# Mutating a minibinder against a Parvularcula heme-binding protein

The surface covered by this 69-residue minibinder was a largely helical patch on a heme-binding protein from Parvularcula, presenting two tryptophans, two arginines and several accessible backbone groups.

Target sequence: MISALAAAALALTVQTDAPRLNADSTLAIIEGCKAYAEENELAVAIAVLDDRLKMAGYLRMDGVRQGPADLAVKKAEYVASWGHETKVLAEAVGEGRLGWAMTTGGPSVEGGVPVYSDGVLLGSVGVSGAPAVEDAKCARAGIEKAGLRDSR

Starting binder sequence: MKIVLEFELGDTFLEVFKLDNGNKVVFRKKGDNYYLELYTPDGIQLMDKKITKEDFEDMIEFMRELAND

A model of the two together, with the target as the first chain:
């Protein structure tokens, strides 16, 4: 018989594999953000990257120009690489702390948001095409739809 | 994120932050040269960029602030 401690450790190992950026979660994130955008009469591009900086999913809503379409990916790349949302970078730049943005080339505007489950950074969402605050809200709506968190 | 290594010996200083996805951000000083490096959990280098002393000091403090939040 497995001891209670061994059973807990085994269950914990199995549980830590369950909430990851799989296809269903990626689709839920994209669908949640798209629904938010439609409800608010916005058009955005939505990029979802995993924790290995690989594209998990992408949606360009009709009417989104090439610049925002590409920027959504860069927002997600930044967050997946550096572990903080692009809003933090935007705030740092607004305070005159330019080093991070200039060094990394990271987007110093809102819309890049981390995806967490149980304190683990699973990946990121990058959204662009609307005002930056709305881009970020879209990302968060997608993450919520997937049953995931946008912070630790 | 958390600081997982601080090392200082002679003219070399190193501070390593581990992110929640296992990526590592490394601040390296060797003499008068200052560097920012980024690694995957597997040790693949994604960035290695020489930066100014002023940026090094500001950026490392930025990361320390994030680590303490």
């Amino acid at each position: 018989m497995i001891s209670a401690l061994a059973a807990a450790a085994l269950a914990l190992t199995v549980q830590t594999d369950a909430p990851r950026l799989n296809a269903d979660s990626t689709l839920a994130i994209i669908e949640g953000c798209k629904a938010y955008a439609e409800e608010n009469e916005l058009a955005v591009a939505i990029a979802v990257l995993d924790d290995r900086l690989k594209m998990a999913g992408y949606l360009r809503m009709d009417g989104v120009r090439q610049g925002p379409a590409d920027l959504a990916v860069k927002k997600a790349e930044y967050v997946a690489s550096w572990g903080h949302e692009t809003k933090v970078l935007a705030e740092a730049v607004g305070e005159g702390r330019l080093g991070w943005a200039m060094t990394t080339g990271g987007p110093s505007v809102e819309g890049g948001v981390p995806v967490y489950s149980d304190g683990v950074l699973l990946g990121s969402v990058g959204v662009s095409g609307a005002p930056a605050v709305e881009d970020a809200k879209c990302a968060r709506a997608g993450i919520e739809k997937a049953g995931l968190r946008d912070s630790r | 994120m958390k600081i997982v290594l601080e090392f200082e010996l002679g003219d070399t200083f190193l501070e390593v932050f581990k992110l929640d996805n296992g990526n590592k951000v490394v601040f390296r000083k060797k003499g008068d040269n200052y560097y920012l490096e980024l690694y995957t959990p597997d040790g693949i280098q994604l960035m290695d960029k020489k930066i100014t002393k002023e940026d090094f000091e500001d950026m490392i403090e930025f990361m320390r602030e994030l680590a303490n939040d």

The binder's strands lay against target Trp82, its helix ran past target Arg97, Trp100 and Thr103, and a loop reached target Tyr116 and Arg152. All structures and binding outcomes here were computational estimates, and none was measured. Each mutant was made from, and compared with, the best design so far, the incumbent. Mutated positions always belong to the binder.

1. We began with Asn21Asp, Asp42Asn and Leu66Lys. Asn21 had hydrogen-bonded to the backbone of target Ala80 and touched Leu121, Leu66 had rested on target His84, and Asp42 had no steady partner. Predicted affinity fell sharply, and no reliable bound pose emerged. New charges at two contact sites may have been responsible.

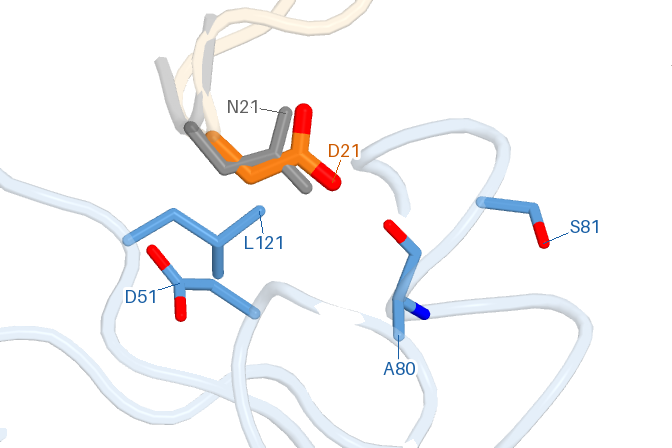
Asn21Asp overlaid on the earlier pose near target Ala80, Ser81 and Leu121, with the old side chain gray, the new one orange and target residues blue. Only one of the repeated predictions is pictured each time, with dashes for its possible hydrogen bonds; the text counts only contacts that most of the models share.

2. Asn21Leu changed the same loop residue, alongside Met47Thr and Met59Gln. Met47, on a strand, had touched target Trp82, while helical Met59 had met target Gly99, Trp100 and Thr103. The calculation strongly disfavored this mutant and could not place it convincingly. Disturbing both tryptophan sites at once was a possible cause.

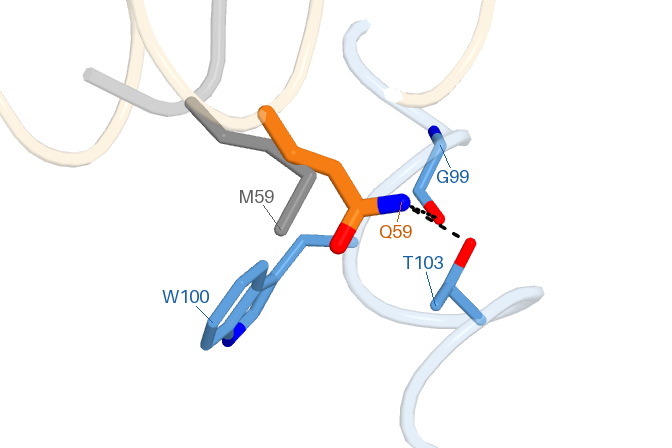
Met59Gln beside target Gly99, Trp100 and Thr103.

3. Next came Asn23Phe, Phe62Tyr and Met63Leu. Asn23 had hydrogen-bonded to the backbone of target Ser81. On the helix, Phe62 had nestled among target Val88, Ala92, Arg97 and Trp100, and Met63 had also touched that tryptophan. The mutant ranked far lower, with no dependable pose. A tyrosine hydroxyl might fit poorly in that largely nonpolar site, though it was not tested alone.

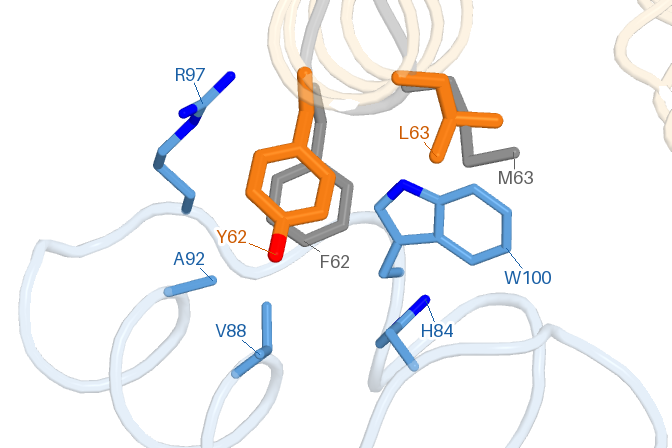
Phe62Tyr and Met63Leu overlaid on the earlier pose near target Val88, Ala92, Arg97 and Trp100.

4. Phe27Leu shortened a strand residue that had only grazed target Trp100. This was expected to reduce affinity. Leu27 made no steady contact, and target Arg97 gained a salt bridge to binder Glu61 while losing its packing with Phe62 and its hydrogen bond to the Asp58 backbone. The ring may therefore have helped position the binder's helix.

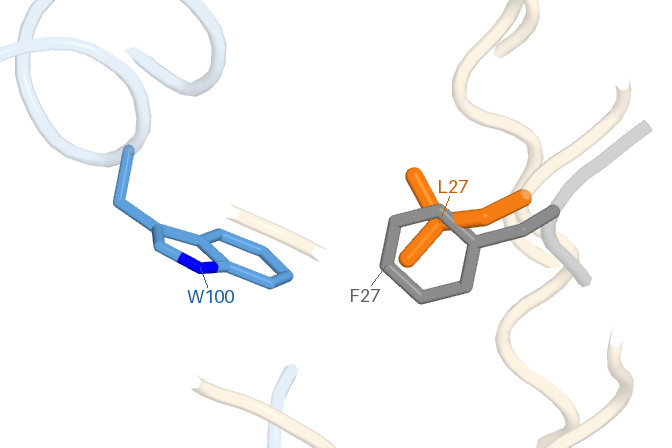
Phe27Leu near target Trp100.

5. Asn23Gly, Leu38Trp and Glu65Asp were made together. Asn23 had bonded to target Ser81, strand residue Leu38 had lain against target Ser81 and Trp82, and Glu65 had formed a salt bridge with target Arg97. The set was predicted to impair binding severely, and its placement became uncertain. A more flexible strand, crowding by tryptophan or the shorter reach of aspartate could each have contributed.

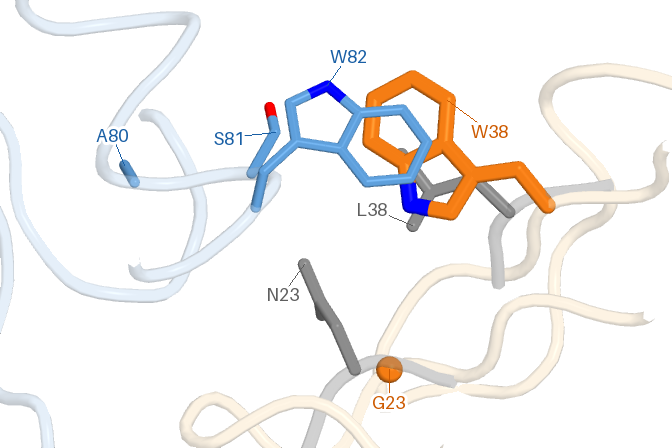
Leu38Trp and Asn23Gly beside target Ala80, Ser81 and Trp82.

6. This mutant combined Leu5Tyr, Val25Asn and Asp55Phe. Leu5 had no steady target contact, Val25 had touched target Trp82, and helical Asp55 had just brushed target Gly99 and Thr103. Predicted affinity rose, and all three were carried forward. Phe55 now lay against target Gly99 and Met102, Asn25 still met Trp82, and Tyr5 stayed out of contact. Binder Asp20 and Asp58 gained hydrogen bonds to the target backbone, although Asn23 and Asp58 each lost an earlier bond. Replacing a carboxylate with a ring beside nonpolar surface seemed the likeliest benefit, but no mutation was isolated.

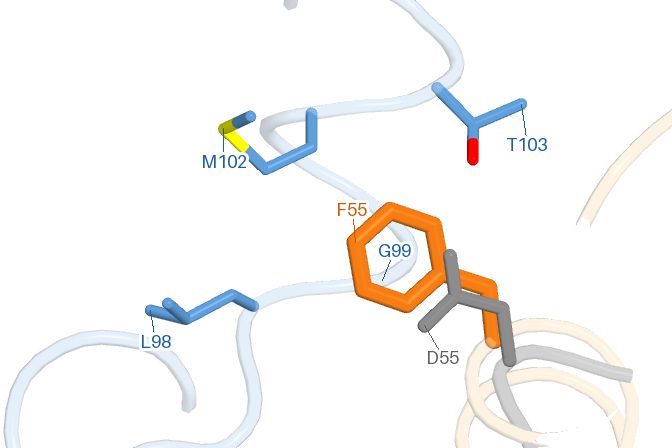
Asp55Phe beside target Leu98, Gly99, Met102 and Thr103.

7. Asn21Thr, Lys49Arg and Met59Asn followed. Asn21 and Lys49 had hydrogen-bonded to the target backbone at Ala80 and Thr103, respectively, and Met59 had covered target Gly99, Trp100 and Thr103. The mutant ranked far below the incumbent and yielded no trustworthy complex. Perhaps this combination left too little nonpolar packing around Thr103.

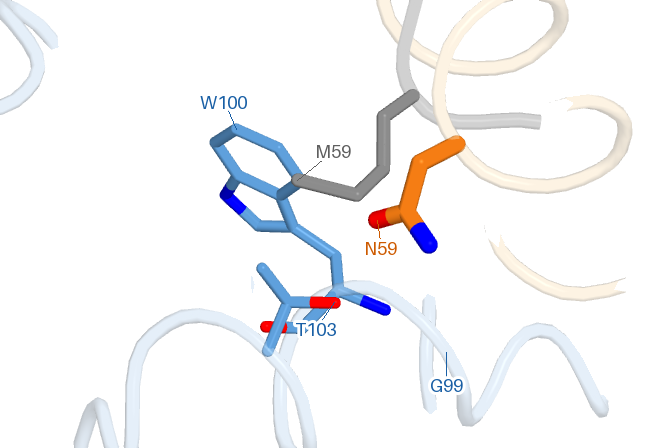
Met59Asn near target Gly99, Trp100 and Thr103.

8. Asn21Thr and Lys49Arg were tried again, now with Met47Phe, where methionine had touched only target Trp82. The calculation favored this trio, and the mutant became the incumbent. Phe47 spanned target Trp82, Thr103 and Thr104, while Arg49 kept the backbone bond to Thr103 and added packing. Thr21 lay against target Ala80 and Leu121 without the old hydrogen bond, and binder Asn23 regained its bond to target Ser81, though Asp20 and Asp58 gave up some contacts. The broader coverage of the ring plausibly helped, but the gain belonged to the set.

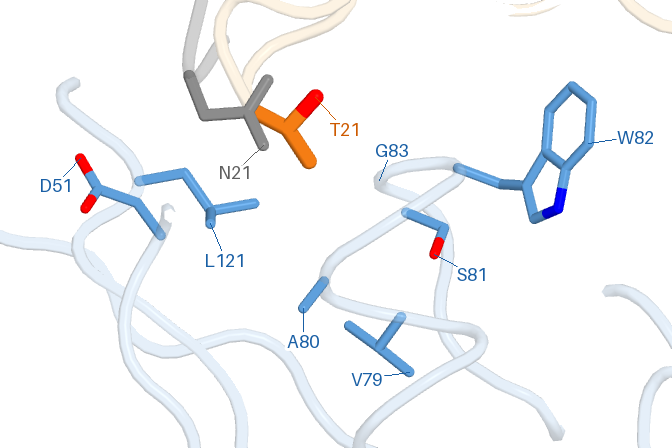
Asn21Thr among target residues including Ala80, Ser81 and Leu121.

9. Leu36Asn altered a strand residue that had touched target Trp82, Trp100 and Thr103. Predicted affinity dropped steeply, and no credible pose remained. Asparagine is close to leucine in size but polar, so the likely problem was an amide with poor hydrogen-bonding options between two aromatic rings.

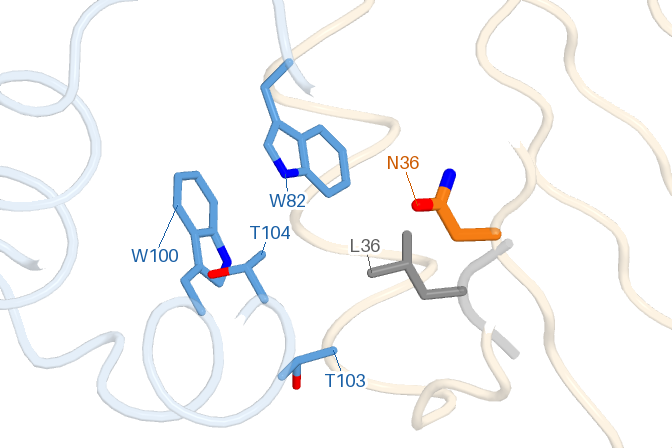
Leu36Asn beside target Trp82, Trp100, Thr103 and Thr104.

10. Asp20Tyr replaced the loop residue that had hydrogen-bonded to target Tyr116, touched Leu121 and formed a salt bridge with Arg152. It was expected to reduce affinity greatly, and the binder could not be placed reliably. The site apparently suited a small, negatively charged side chain, and tyrosine offered neither property.

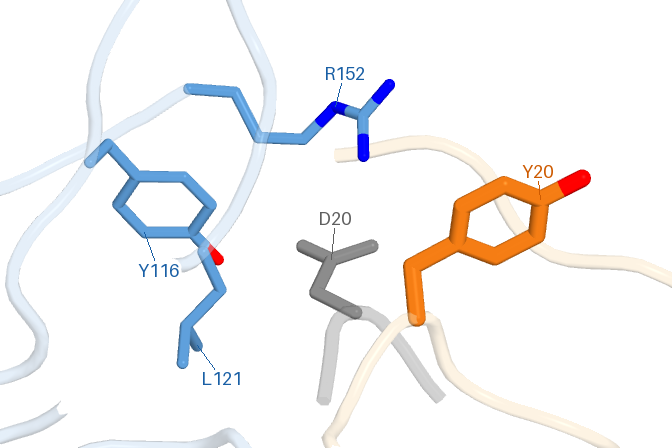
Asp20Tyr overlaid on the earlier pose near target Tyr116, Leu121 and Arg152.

11. Leu38Val, Phe47His and Phe55Glu came as a set. Leu38 and Phe47 had both contacted target Trp82, and Phe55 had covered target Gly99 and Met102. This mutant was heavily disfavored by the calculation, with no settled pose. Making three hydrophobic contacts smaller or more polar probably removed too much packing.

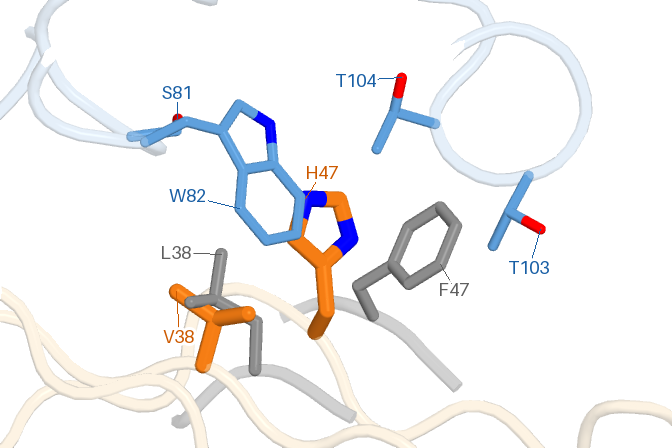
Phe47His and Leu38Val near target Ser81, Trp82, Thr103 and Thr104.

12. Met59Asn was now made alone, at the helix position facing target Gly99, Trp100 and Thr103. It was predicted to improve binding and was kept. Asn59 still touched Gly99 and Trp100, and it hydrogen-bonded to Thr103 and the Trp100 backbone. Elsewhere, binder Leu46 reached target Leu53, and binder Asp58 lost a backbone bond to target Arg97. This design differed from mutant 7 only in having Phe47 instead of Met47, so the value of the asparagine depended on that residue. Possibly the ring supplied packing on Thr103, leaving position 59 free to take a polar role.

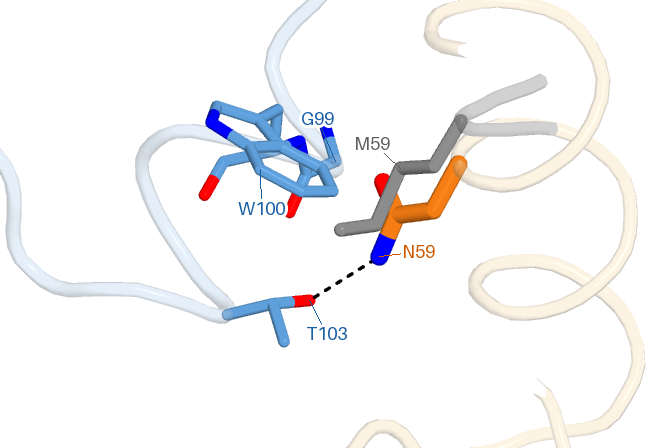
Met59Asn beside target Gly99, Trp100 and Thr103.

13. Lys30Asp, Leu36Asn and Asp42Glu were combined. Of the old residues, only Leu36 had steadily touched the target, at Trp82, Trp100 and Thr103. The mutant ranked much lower and lacked a convincing pose. Losing the leucine was probably enough to account for this.

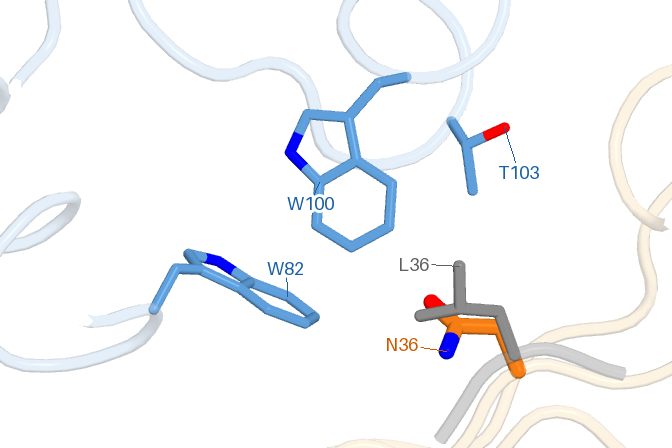
Leu36Asn overlaid on the earlier pose near target Trp82, Trp100 and Thr103.

14. Leu36Asn was then made by itself, replacing the bridge between the target tryptophans in a binder that now carried Asn59. Predicted affinity again fell a long way, leaving the complex ill defined. An amide had found hydrogen-bond partners at position 59, but apparently had no such opportunity here.

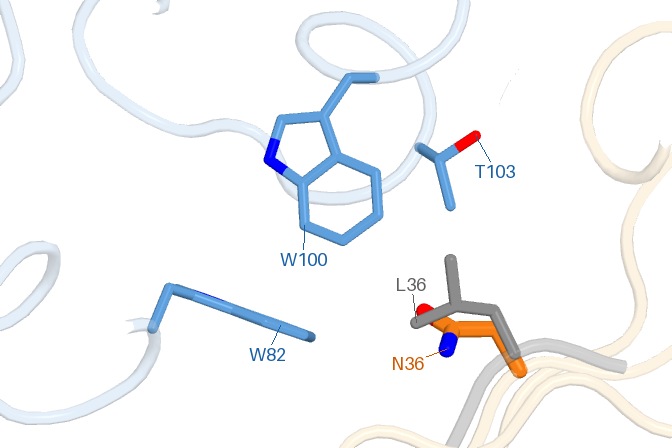
Leu36Asn superimposed on the earlier pose, with target Trp82, Trp100 and Thr103.

15. Lys24Phe, Asp42Glu and Ile44Lys changed one strand residue and two loop residues, none in steady contact with the target. Together they were predicted to impair binding badly. The new side chains also made no steady contact, but packing was lost between binder Asp20, Leu36 and Phe47 and target Leu121, Trp82 and Thr103, respectively. The effect seemed indirect, and the contacts did not reveal its origin.

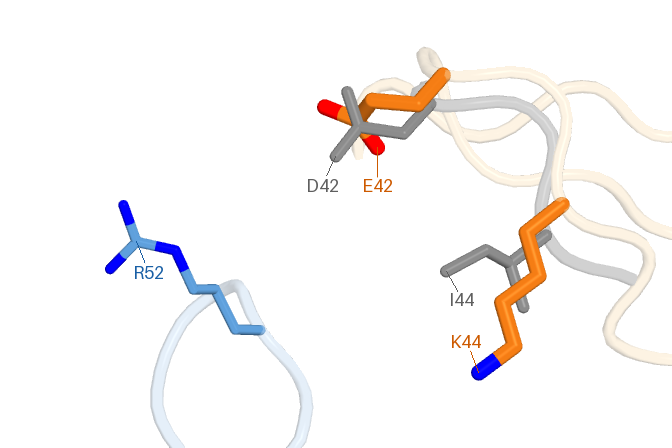
Asp42Glu and Ile44Lys shown with target Arg52.

16. Met1Pro accompanied Leu36Asn and Asp42Glu. Met1 and Asp42 had no lasting target partners, whereas Leu36 had met both target tryptophans. The calculation strongly disfavored the mutant and found no dependable arrangement, as with Leu36Asn alone.

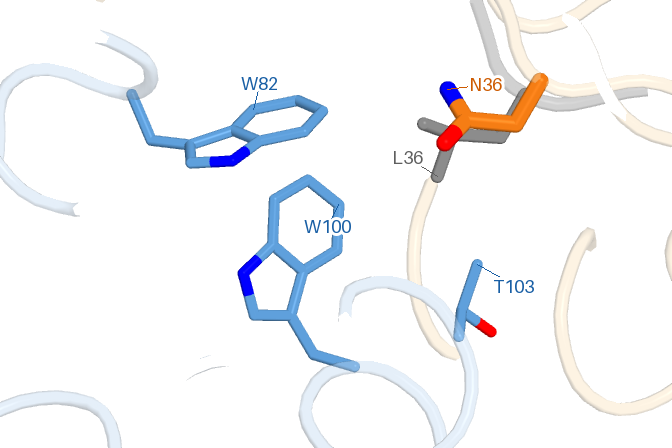
Leu36Asn laid onto the earlier pose beside target Trp82, Trp100 and Thr103.

17. Ile3Leu and Lys30Asp, at strand positions without steady target contacts, joined Leu36Asn at the tryptophan site. A large reduction in affinity was expected, and the pose was unreliable. The added mutations evidently did not compensate for the missing Leu36.

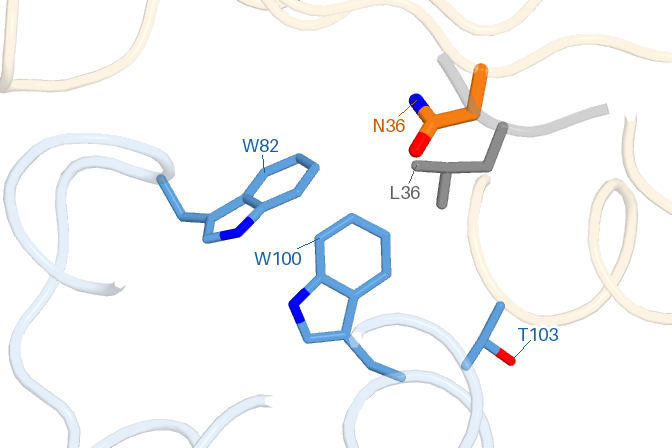
Leu36Asn near target Trp82, Trp100 and Thr103.

18. Leu36Ile came with Ile51Leu and Phe55Ala. Leu36 had bridged the target tryptophans, loop residue Ile51 had touched target Thr103, and Phe55 had covered target Gly99 and Met102. The mutant ranked far lower and could not be positioned with confidence. All three replacements were nonpolar, which suggested that size and branching mattered too, although their effects could not be separated.

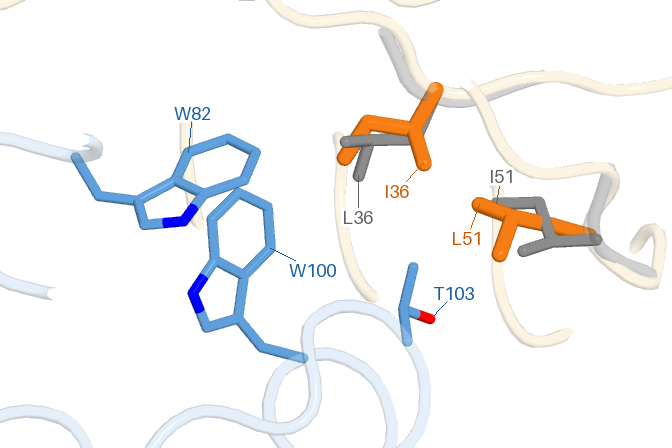
Leu36Ile and Ile51Leu overlaid on the earlier pose near target Trp82, Trp100 and Thr103.

The best design overall was mutant 12, carrying Leu5Tyr, Asn21Thr, Val25Asn, Met47Phe, Lys49Arg, Asp55Phe and Met59Asn. It ranked far above the starting binder, and its interface was predicted with confidence.

Final binder sequence: MKIVYEFELGDTFLEVFKLDTGNKNVFRKKGDNYYLELYTPDGIQLFDRKITKEFFEDNIEFMRELAND

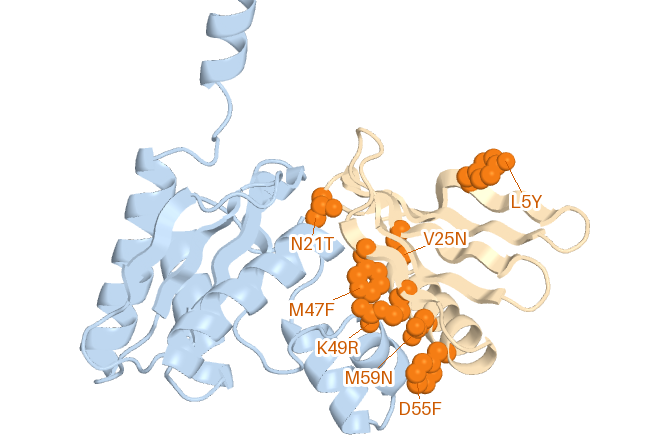
The whole final complex, with the target pale blue, the binder pale orange and side chains that differ from the start as orange spheres.

So what did this target want from a binder? The predictions favored hydrophobic cover over target Trp82, Trp100 and Thr103, with leucine at binder position 36 and phenylalanine at 47. They also favored precisely placed polar groups: aspartate at 20, facing target Tyr116 and Arg152, and asparagine at 59, provided Phe47 was present. Phenylalanine was preferred to leucine at 27 despite its marginal contact.

Other preferences rested only on combined mutations. The favored binders had Phe55 and Phe62 on the helix, Leu38 against target Trp82, Thr21 beside target Leu121, Arg49 reaching the target backbone, and Glu65 paired with target Arg97. The predictions argued against an amide at 36, a bulky neutral ring at 20, and shrinking several hydrophobic contacts together. They also cautioned against assuming that residues outside the interface could be changed freely.